The target was an ACT domain-containing protein from Bacillota.

Target sequence: MSIKQLSILIPNEKGALAEITETFCEANIDVRALSVSDTSEYGILRTVVDDAEKAVKCLEEKGIVAKQSDILAINPEDRRGSLTAIFKLLGENDINIDYIYSFVVRQNEAQYFVLKVDDIMKAEALLEKKGVEVIKSI

Starting binder sequence: MNQEKLQEFRKFLFEKGRKHGIDDAFIRALFHELVKTYELNKGKGKEVAAEKMISVLEVAMKEYGNLKDYLELKKLIEKLQ

Structure prediction before any mutation:
């Protein structure tokens, strides 16, 4: 089972992020990771939460444009070059990385990375074969 | 904004969304956000309002949809004048 990301359209309005995070808070949805890709007019909030289906439903009830997508989440070794090795491995095997962002897990302070790739099953299998920890639930 | 052309745009947006397996609730929210964007910016001129609406559509299509359909939708927005 792959990790789900929400992609949320953020209008250029005061309090747009606050409204979204308040919605999650009120519904007891925990935000694990987020990244904002913005322009001066609109942007995309990409977020990983503990209950993506519930989160999408809550946002739909408020008329907020949001959709789930599958992402690859990894916990590379905390060593110089670990992430570079992963990028090379994926590229050598014809797997494109559309974007990447990171977050820190509170419990163990590990740094996880979210990768959007064009072939998630192939990427997952390849990384696991090389001993890279692939996160199956957050 | 020309209401007949807006309804044509709305109809086309839902048509394309269904073609790509996109839920109607998502398309409804996108349509309302596009109209809201136009209305918030119409005081700056109709051309500016249409440009802002197109910008939102571009962001949404890059993240969620087929870029090819974006060009046709863009043309429909330009005709809303």
């Amino acid at each position: 089972m792959s990790i789900k990301q929400l992609s949320i359209l953020i209008p250029n309005e005061k309090g747009a992020l606050a409204e979204i995070t308040e919605t999650f808070c009120e519904a007891n949805i925990d935000v694990r990771a987020l990244s904002v890709s913005d322009t001066s007019e609109y942007g995309i909030l990409r977020t990983v939460v503990d209950d993506a289906e519930k989160a999408v439903k809550c946002l739909e009830e408020k008329g907020i444009v949001a959709k789930q997508s599958d992402i690859l989440a990894i916990n590379p070794e905390d060593r110089r070059g670990s992430l570079t090795a992963i990028f090379k491995l994926l590229g050598e095997n014809d797997i494109n990385i559309d974007y990447i962002y990171s977050f820190v897990v509170r419990q163990n302070e590990a740094q996880y990375f979210v990768l959007k790739v064009d072939d998630i099953m192939k990427a997952e299998a390849l990384l696991e074969k090389k001993g890279v920890e692939v996160i199956k639930s957050i | 904004m020309n209401q007949e052309k807006l309804q044509e745009f709305r109809k086309f947006l839902f048509e394309k969304g269904r073609k790509h397996g996109i839920d109607d609730a998502f398309i409804r929210a996108l349509f309302h956000e596009l109209v809201k964007t136009y209305e918030l910016n119409k005081g700056k001129g109709k051309e500016v309002a249409a440009e802002k609406m197109i910008s939102v559509l571009e962001v949404a299509m890059k993240e969620y949809g087929n870029l090819k359909d974006y060009l046709e939708l863009k043309k429909l927005i330009e005709k809303l004048q």

All structures were computed, as was every verdict on whether a change strengthened, weakened or preserved binding; nothing was measured.

## Mutant 1: lysine 52 to arginine

In the starting design, the first parent, Lys52 on helix 3 lay against the target's Glu41 and formed a salt bridge with it. Changing it to arginine was predicted to be deleterious. The mutant could not be placed reliably on the target, so its contacts were unknown. Both residues are positive, which suggested that shape mattered as well as charge: arginine's broad, flat tip may have fitted less well than lysine's compact amine.

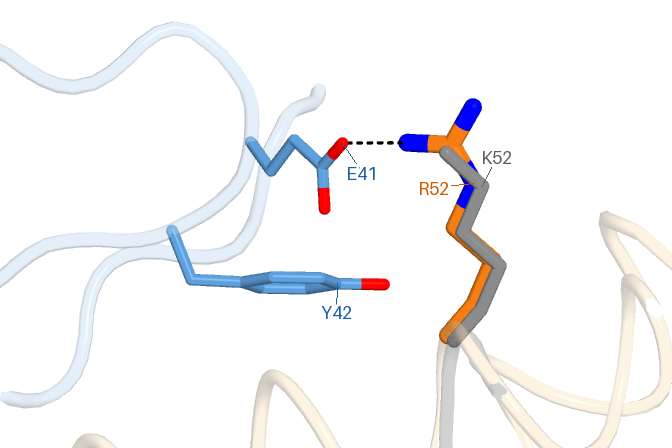
Lysine 52 to arginine, with the old side chain in gray, the new one in orange, and target residues Glu41 and Tyr42 in blue. These views use one predicted model apiece and draw its polar contacts as dashes; only those that persist from model to model count as bonds in the text.

## Mutant 2: tyrosine 64 to threonine

Tyr64, on binder helix 3, hydrogen-bonded to the target backbone at Ser7 and Leu9 and rested against Ser7, Val65 and Lys67. With threonine there, the modelled interaction got weaker. No trustworthy structure emerged, but a loss of reach was a likely cause. Threonine keeps a hydroxyl group, yet lacks the ring that holds it far from the helix and supplies a broad packing surface.

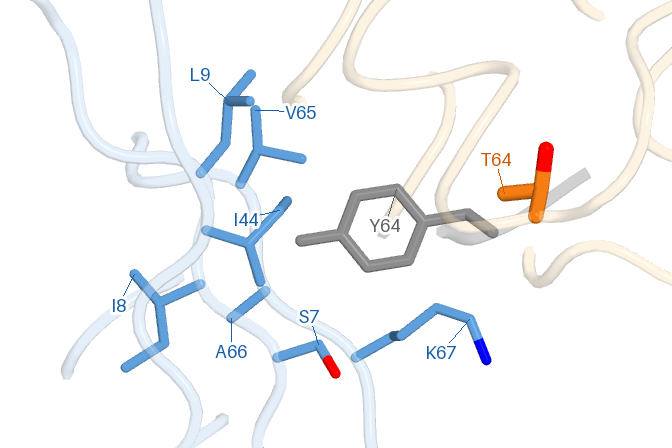
Tyrosine 64 to threonine, with target residues including Ser7, Leu9, Val65 and Lys67.

## Mutant 3: valine 59 to isoleucine

The binder's Val59, also on helix 3, made hydrophobic contact with Leu9 and Ile44 on the target's strands. The isoleucine mutant was predicted to bind more weakly, and its position on the target was uncertain. Isoleucine has the same branched, nonpolar character with one more carbon, so the site may have had little room to spare.

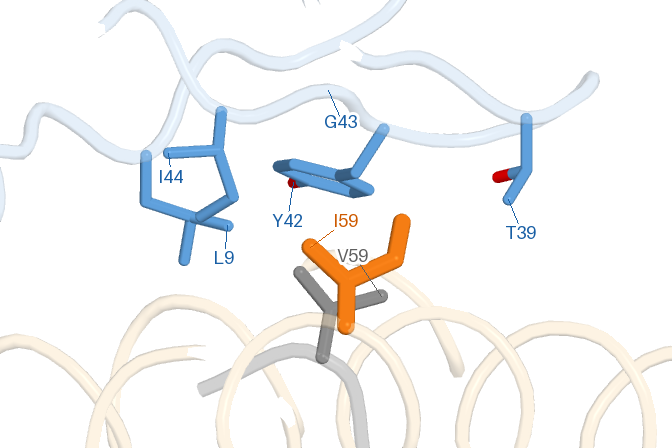
Valine 59 to isoleucine, near the target's Leu9, Thr39 and Ile44.

## Mutant 4: threonine 37 to alanine

Thr37, on binder helix 2, formed a hydrogen bond with the target's Tyr42. The modelled interface deteriorated when alanine took its place. There was no dependable model to inspect, but alanine's side chain cannot hydrogen-bond, and this parent may have relied on that link.

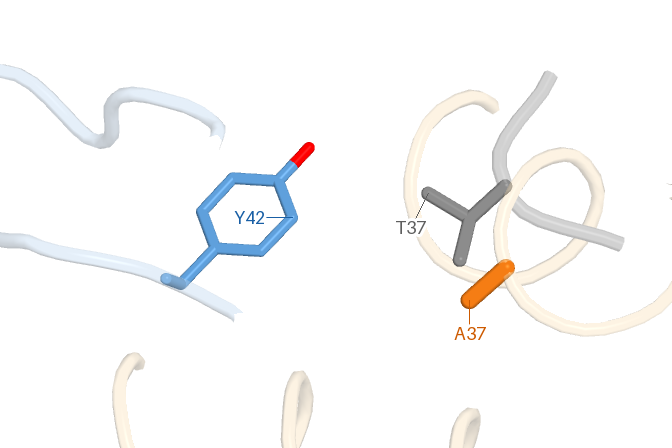
Threonine 37 to alanine, beside the target's Tyr42.

## Mutant 5: valine 59 to histidine

Histidine replaced the binder valine that touched the target's Leu9 and Ile44. The change was predicted to be deleterious and left the geometry of the complex unresolved. A larger, polar ring is costly to bury against hydrocarbon side chains. Taken with the isoleucine result, this suggested a preference for a small nonpolar residue.

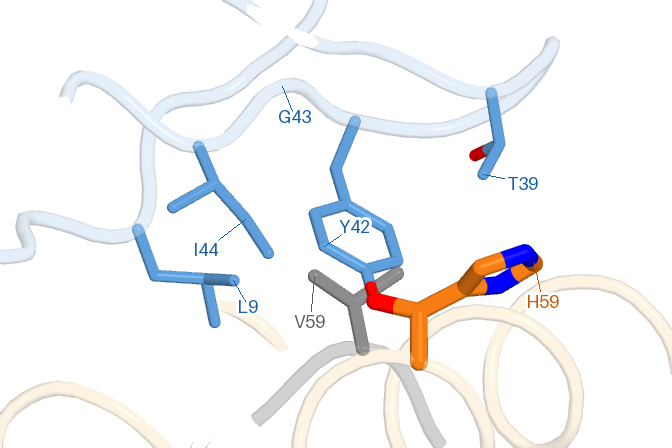
Valine 59 to histidine, with target residues including Leu9, Tyr42 and Ile44.

## Mutant 6: valine 56 to isoleucine

Val56, on binder helix 3, leaned against the target's Tyr42. Enlarging it to isoleucine was predicted to be neutral, and the parent kept its valine. The new contacts could not be established, but the substitution that had been costly at position 59 was tolerated here, perhaps because there was more space.

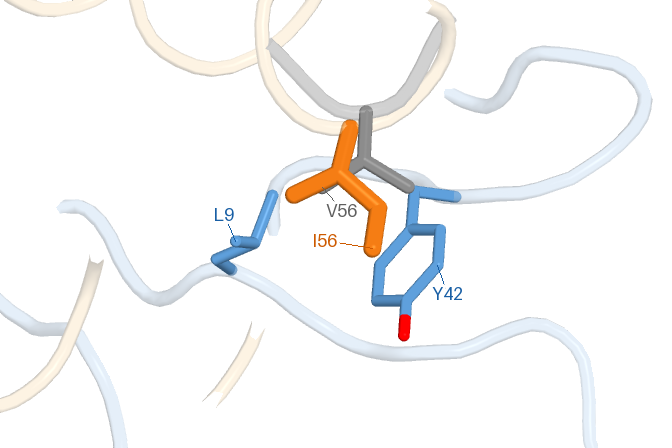
Valine 56 to isoleucine, alongside the target's Leu9 and Tyr42.

## Mutant 7: glutamate 33 to aspartate

Glu33, on binder helix 2, both touched the target's Tyr42 and hydrogen-bonded to it. The modelled interaction got weaker with aspartate, and no reliable arrangement of the two chains emerged. Aspartate carries the same charge on a side chain one carbon shorter, so in this parent it may have reached the tyrosine less easily.

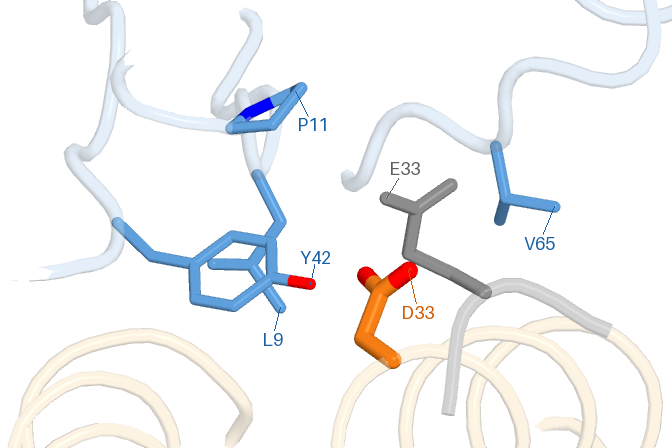
Glutamate 33 to aspartate, with the target's Leu9, Pro11, Tyr42 and Val65.

## Mutant 8: valine 56 to lysine

This change put a long, positively charged side chain where the binder's Val56 had met the target's Tyr42. The mutant was predicted to bind more weakly. Its structure was too uncertain to interpret, though the contrast with isoleucine suggested that the position accepted some extra bulk as long as it stayed nonpolar.

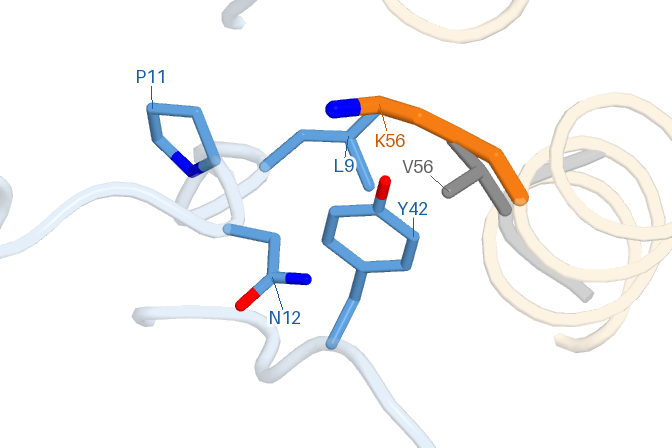
Valine 56 to lysine, near the target's Leu9, Pro11, Asn12 and Tyr42.

## Mutant 9: glutamate 63 to tryptophan

Glu63, on binder helix 3, formed a salt bridge with the target's Arg46, hydrogen-bonded to its Ser7, and lay against Ser7 and Ile44. With tryptophan, the modelled interface deteriorated. Where the large ring would sit was unclear, but it could not supply a negative charge for Arg46, which probably contributed to the loss.

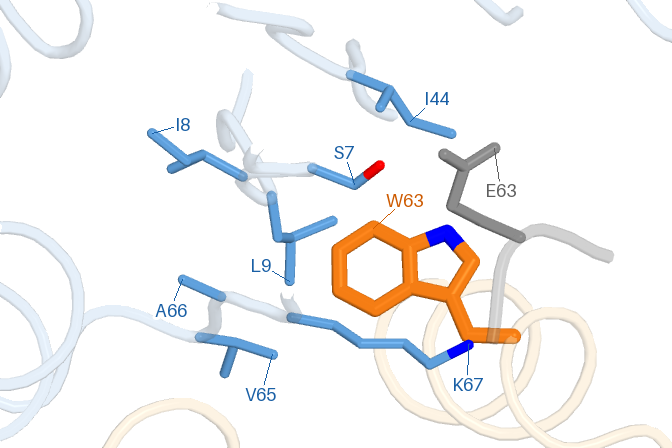
Glutamate 63 to tryptophan, with target residues including Ser7, Leu9 and Ile44.

## Mutant 10: phenylalanine 26 to serine

The ring of Phe26, on binder helix 2, covered the target's Val65, Ala66 and Lys67. Changing it to serine was predicted to be beneficial, and this mutant became the parent.

Ser26 hydrogen-bonded to the backbone of the target's Ala66. Elsewhere, the binder's His20 gained a backbone hydrogen bond to the target's Lys67 and its Val59 reached the target's Thr39, while its Thr37 lost the bond to the target's Tyr42. These scattered shifts suggested that removing the ring let the binder settle differently. Exposed backbone on a strand can be better served by a small hydrogen-bonding partner than by a hydrophobic cover.

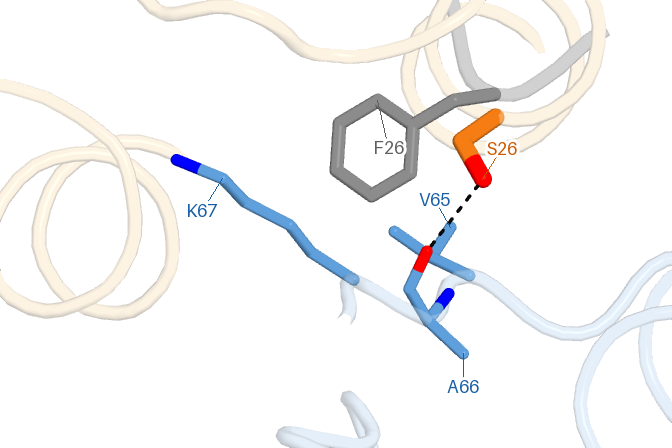
Phenylalanine 26 to serine, beside the target's Val65, Ala66 and Lys67.

## Mutant 11: glutamate 33 to tryptophan

In the new parent, the binder's Glu33 still hydrogen-bonded to the target's Tyr42. Tryptophan made the modelled interaction far weaker, and no credible complex was obtained. The likely problems were added bulk and the loss of a carboxylate, which is a good acceptor for a tyrosine hydroxyl.

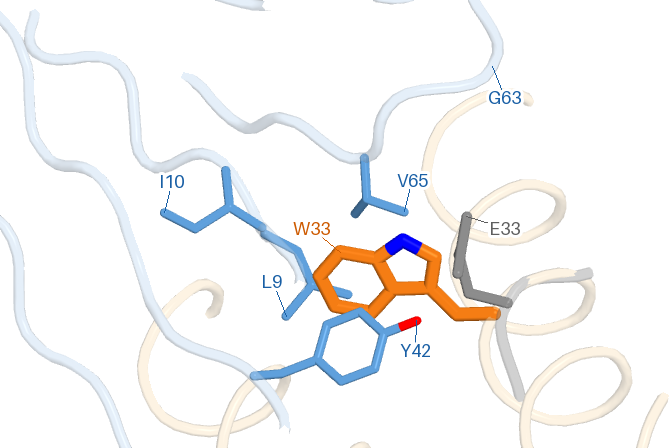
Glutamate 33 to tryptophan, laid onto the parent's pose near the target's Leu9, Tyr42 and Val65.

## Mutant 12: glutamate 63 to asparagine

The binder's Glu63 had retained its contacts with the target's Ser7, Ile44 and Arg46. The asparagine mutant was predicted to bind far more weakly and could not be positioned with confidence. Asparagine can hydrogen-bond, but it is shorter and uncharged. As both a large aromatic residue and a small polar one had fared poorly, glutamate's combination of charge and reach seemed important.

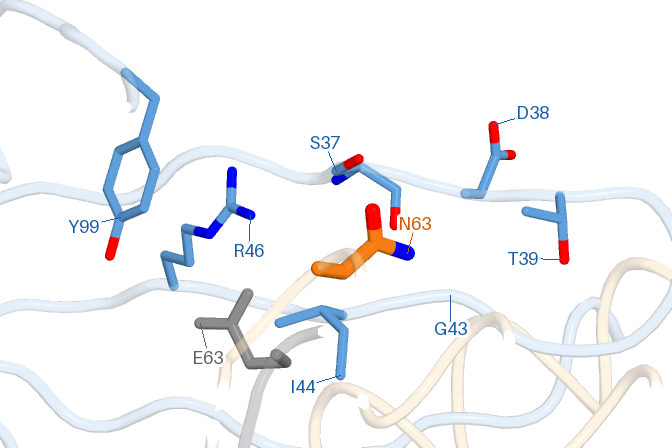
Glutamate 63 to asparagine, laid onto the parent's pose near the target's Thr39, Ile44 and Arg46.

## Mutant 13: alanine 25 to leucine

Ala25, on binder helix 2, touched Glu60 on a target helix. Leucine was predicted to be deleterious here. Its contacts remained uncertain, but a larger hydrophobic group may have crowded the glutamate or screened it from water without offering a polar partner.

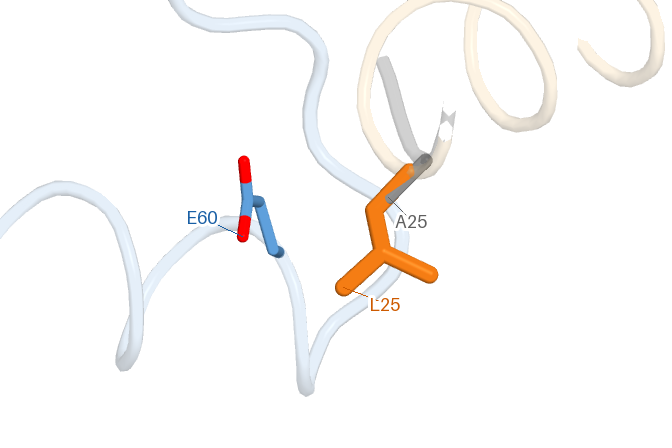
Alanine 25 to leucine, next to the target's Glu60.

## Mutant 14: alanine 25 to tyrosine

The same binder alanine, in contact with the target's Glu60, was next changed to tyrosine. The modelled interface deteriorated. Tyr25 nevertheless lay against the target's Glu60 and Gly63 and hydrogen-bonded to the backbone of both, so the contacts did not explain the result. As with leucine, the cost of accommodating a large side chain may have outweighed any gain.

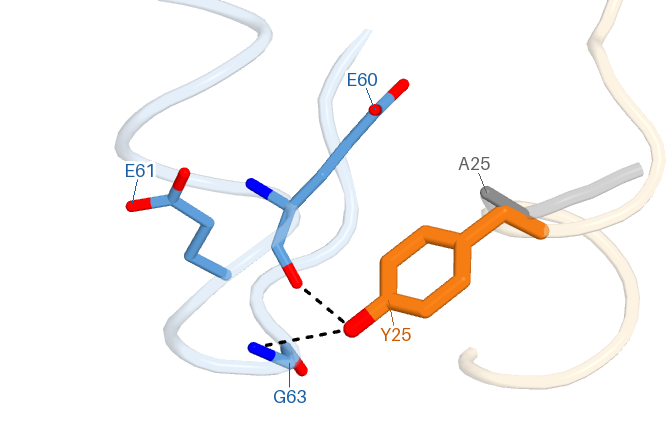
Alanine 25 to tyrosine, with the target's Glu60, Glu61 and Gly63.

## Mutant 15: aspartate 23 to serine

Asp23, in the loop before binder helix 2, had no consistent contact with the target, although in the starting design it had sat near the target's Glu60, another negative residue. With serine, the modelled interaction got much stronger, and the change was carried forward alongside Ser26.

Ser23 hydrogen-bonded to that glutamate, and the binder's Ile22 came into contact with the target's Lys67. The gain was probably so large because one change both removed a repulsion and added an attraction. Charges act over a distance, so a residue need not touch the target to be a liability.

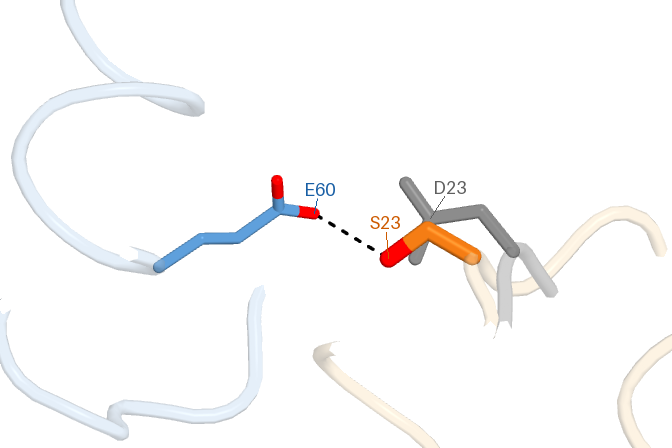
Aspartate 23 to serine, beside the target's Glu60.

## Mutant 16: glutamate 33 to aspartate

The change from mutant 7 was repeated in the parent carrying Ser23 and Ser26, where Glu33 touched and hydrogen-bonded to the target's Tyr42. This time it was predicted to be beneficial, and it was kept.

Asp33 preserved both interactions, and the binder's Val56 gained a contact with the target's Glu41. The serines may have seated the binder so that a shorter, less flexible acid was sufficient. The verdict on a change evidently depended on the parent in which it was made.

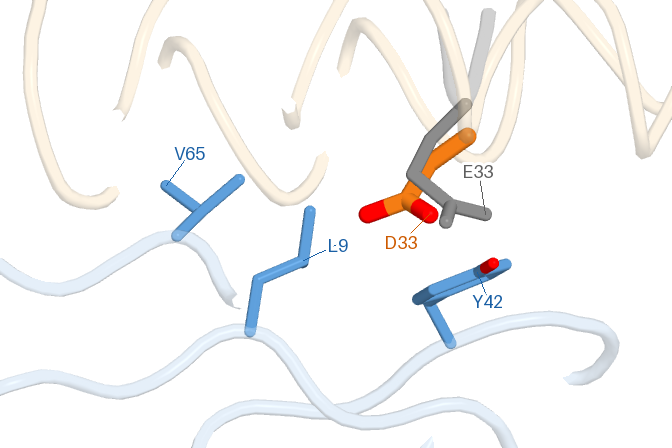
Glutamate 33 to aspartate, with the target's Leu9, Tyr42 and Val65.

## Mutant 17: isoleucine 22 to leucine

Ile22, in the binder's loop, rested on the target's Lys67. The leucine mutant was predicted to bind more tightly and became the parent. Leu22 kept the contact, and the backbone hydrogen bond from the binder's His20 to that lysine, absent in the preceding parent, reappeared. Leucine branches farther from the backbone than isoleucine does, which may have let the loop fit more comfortably.

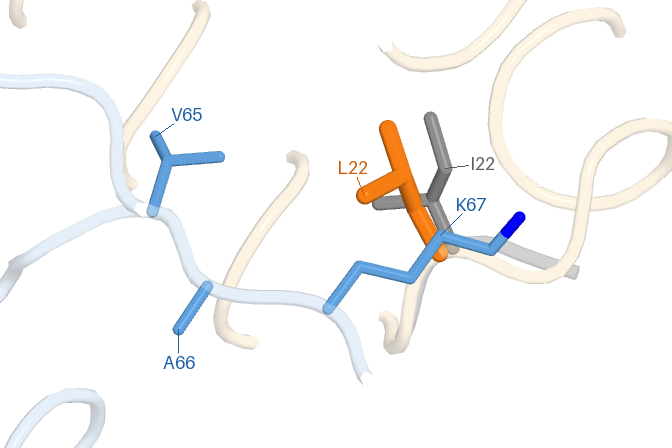
Isoleucine 22 to leucine, near the target's Val65, Ala66 and Lys67.

## Mutant 18: serine 23 to tyrosine

Tyrosine replaced the binder serine that hydrogen-bonded to the target's Glu60. The modelled interaction got weaker, so serine stayed. Tyr23 lay against the target's Val56 and Glu60 but made no hydrogen bond to them. Its hydroxyl probably sat too far out, and the added packing apparently did not compensate.

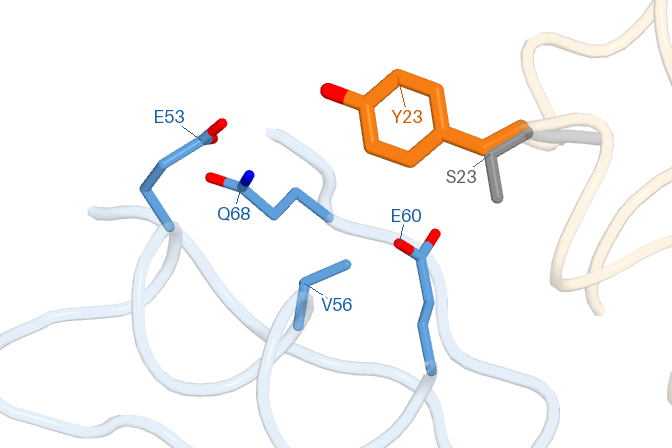
Serine 23 to tyrosine, with the target's Glu53, Val56, Glu60 and Gln68.

## The resulting design

Mutant 17 was the best of the series and was predicted to bind far more tightly than the starting design, with a confidently modelled interface. It combined isoleucine 22 to leucine, aspartate 23 to serine, phenylalanine 26 to serine and glutamate 33 to aspartate.

Final binder sequence: MNQEKLQEFRKFLFEKGRKHGLSDASIRALFHDLVKTYELNKGKGKEVAAEKMISVLEVAMKEYGNLKDYLELKKLIEKLQ

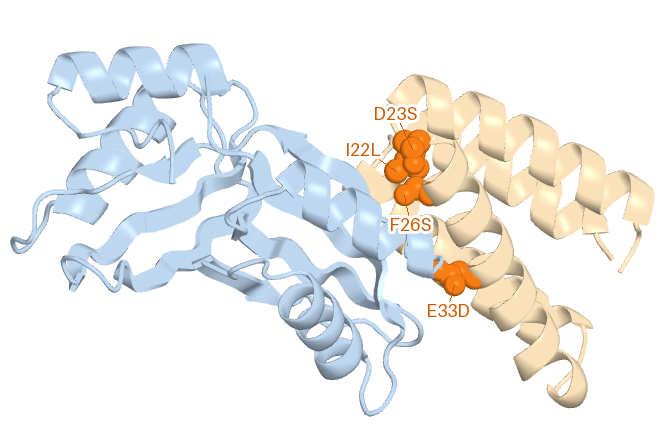
The whole final complex, with the target in pale blue, the binder in pale orange, and side chains that differ from the start as orange spheres.

On binder helix 3, the predictions favored keeping the original residues. Glu63 supplied a negative charge for the target's Arg46 and a hydrogen bond to its Ser7, Tyr64 reached the target backbone at Ser7 and Leu9, and Lys52 paired with the target's Glu41. Compact nonpolar residues suited the positions between them: valine at 59, against the target's Thr39 and Ile44, and valine or isoleucine at 56, by its Tyr42.

On helix 2 and the preceding loop, the predictions mostly favored short side chains. Serines at 23 and 26 both hydrogen-bonded to the target's Glu60 in the final model, and Ser26 also engaged the target backbone at Ala66. Alanine was preferred at 25, while Ala29, never varied, lay against the target's Gly63 to Val65. Position 33 called for an acid facing the target's Tyr42, preferably aspartate once the serines were present, and leucine suited position 22 beside the target's Lys67.

The predictions argued against a negative charge near the target's Glu60, against bulky residues at binder positions 23, 25, 26 and 59, against lysine at 56, and against giving up the acids at 33 and 63 or the tyrosine at 64.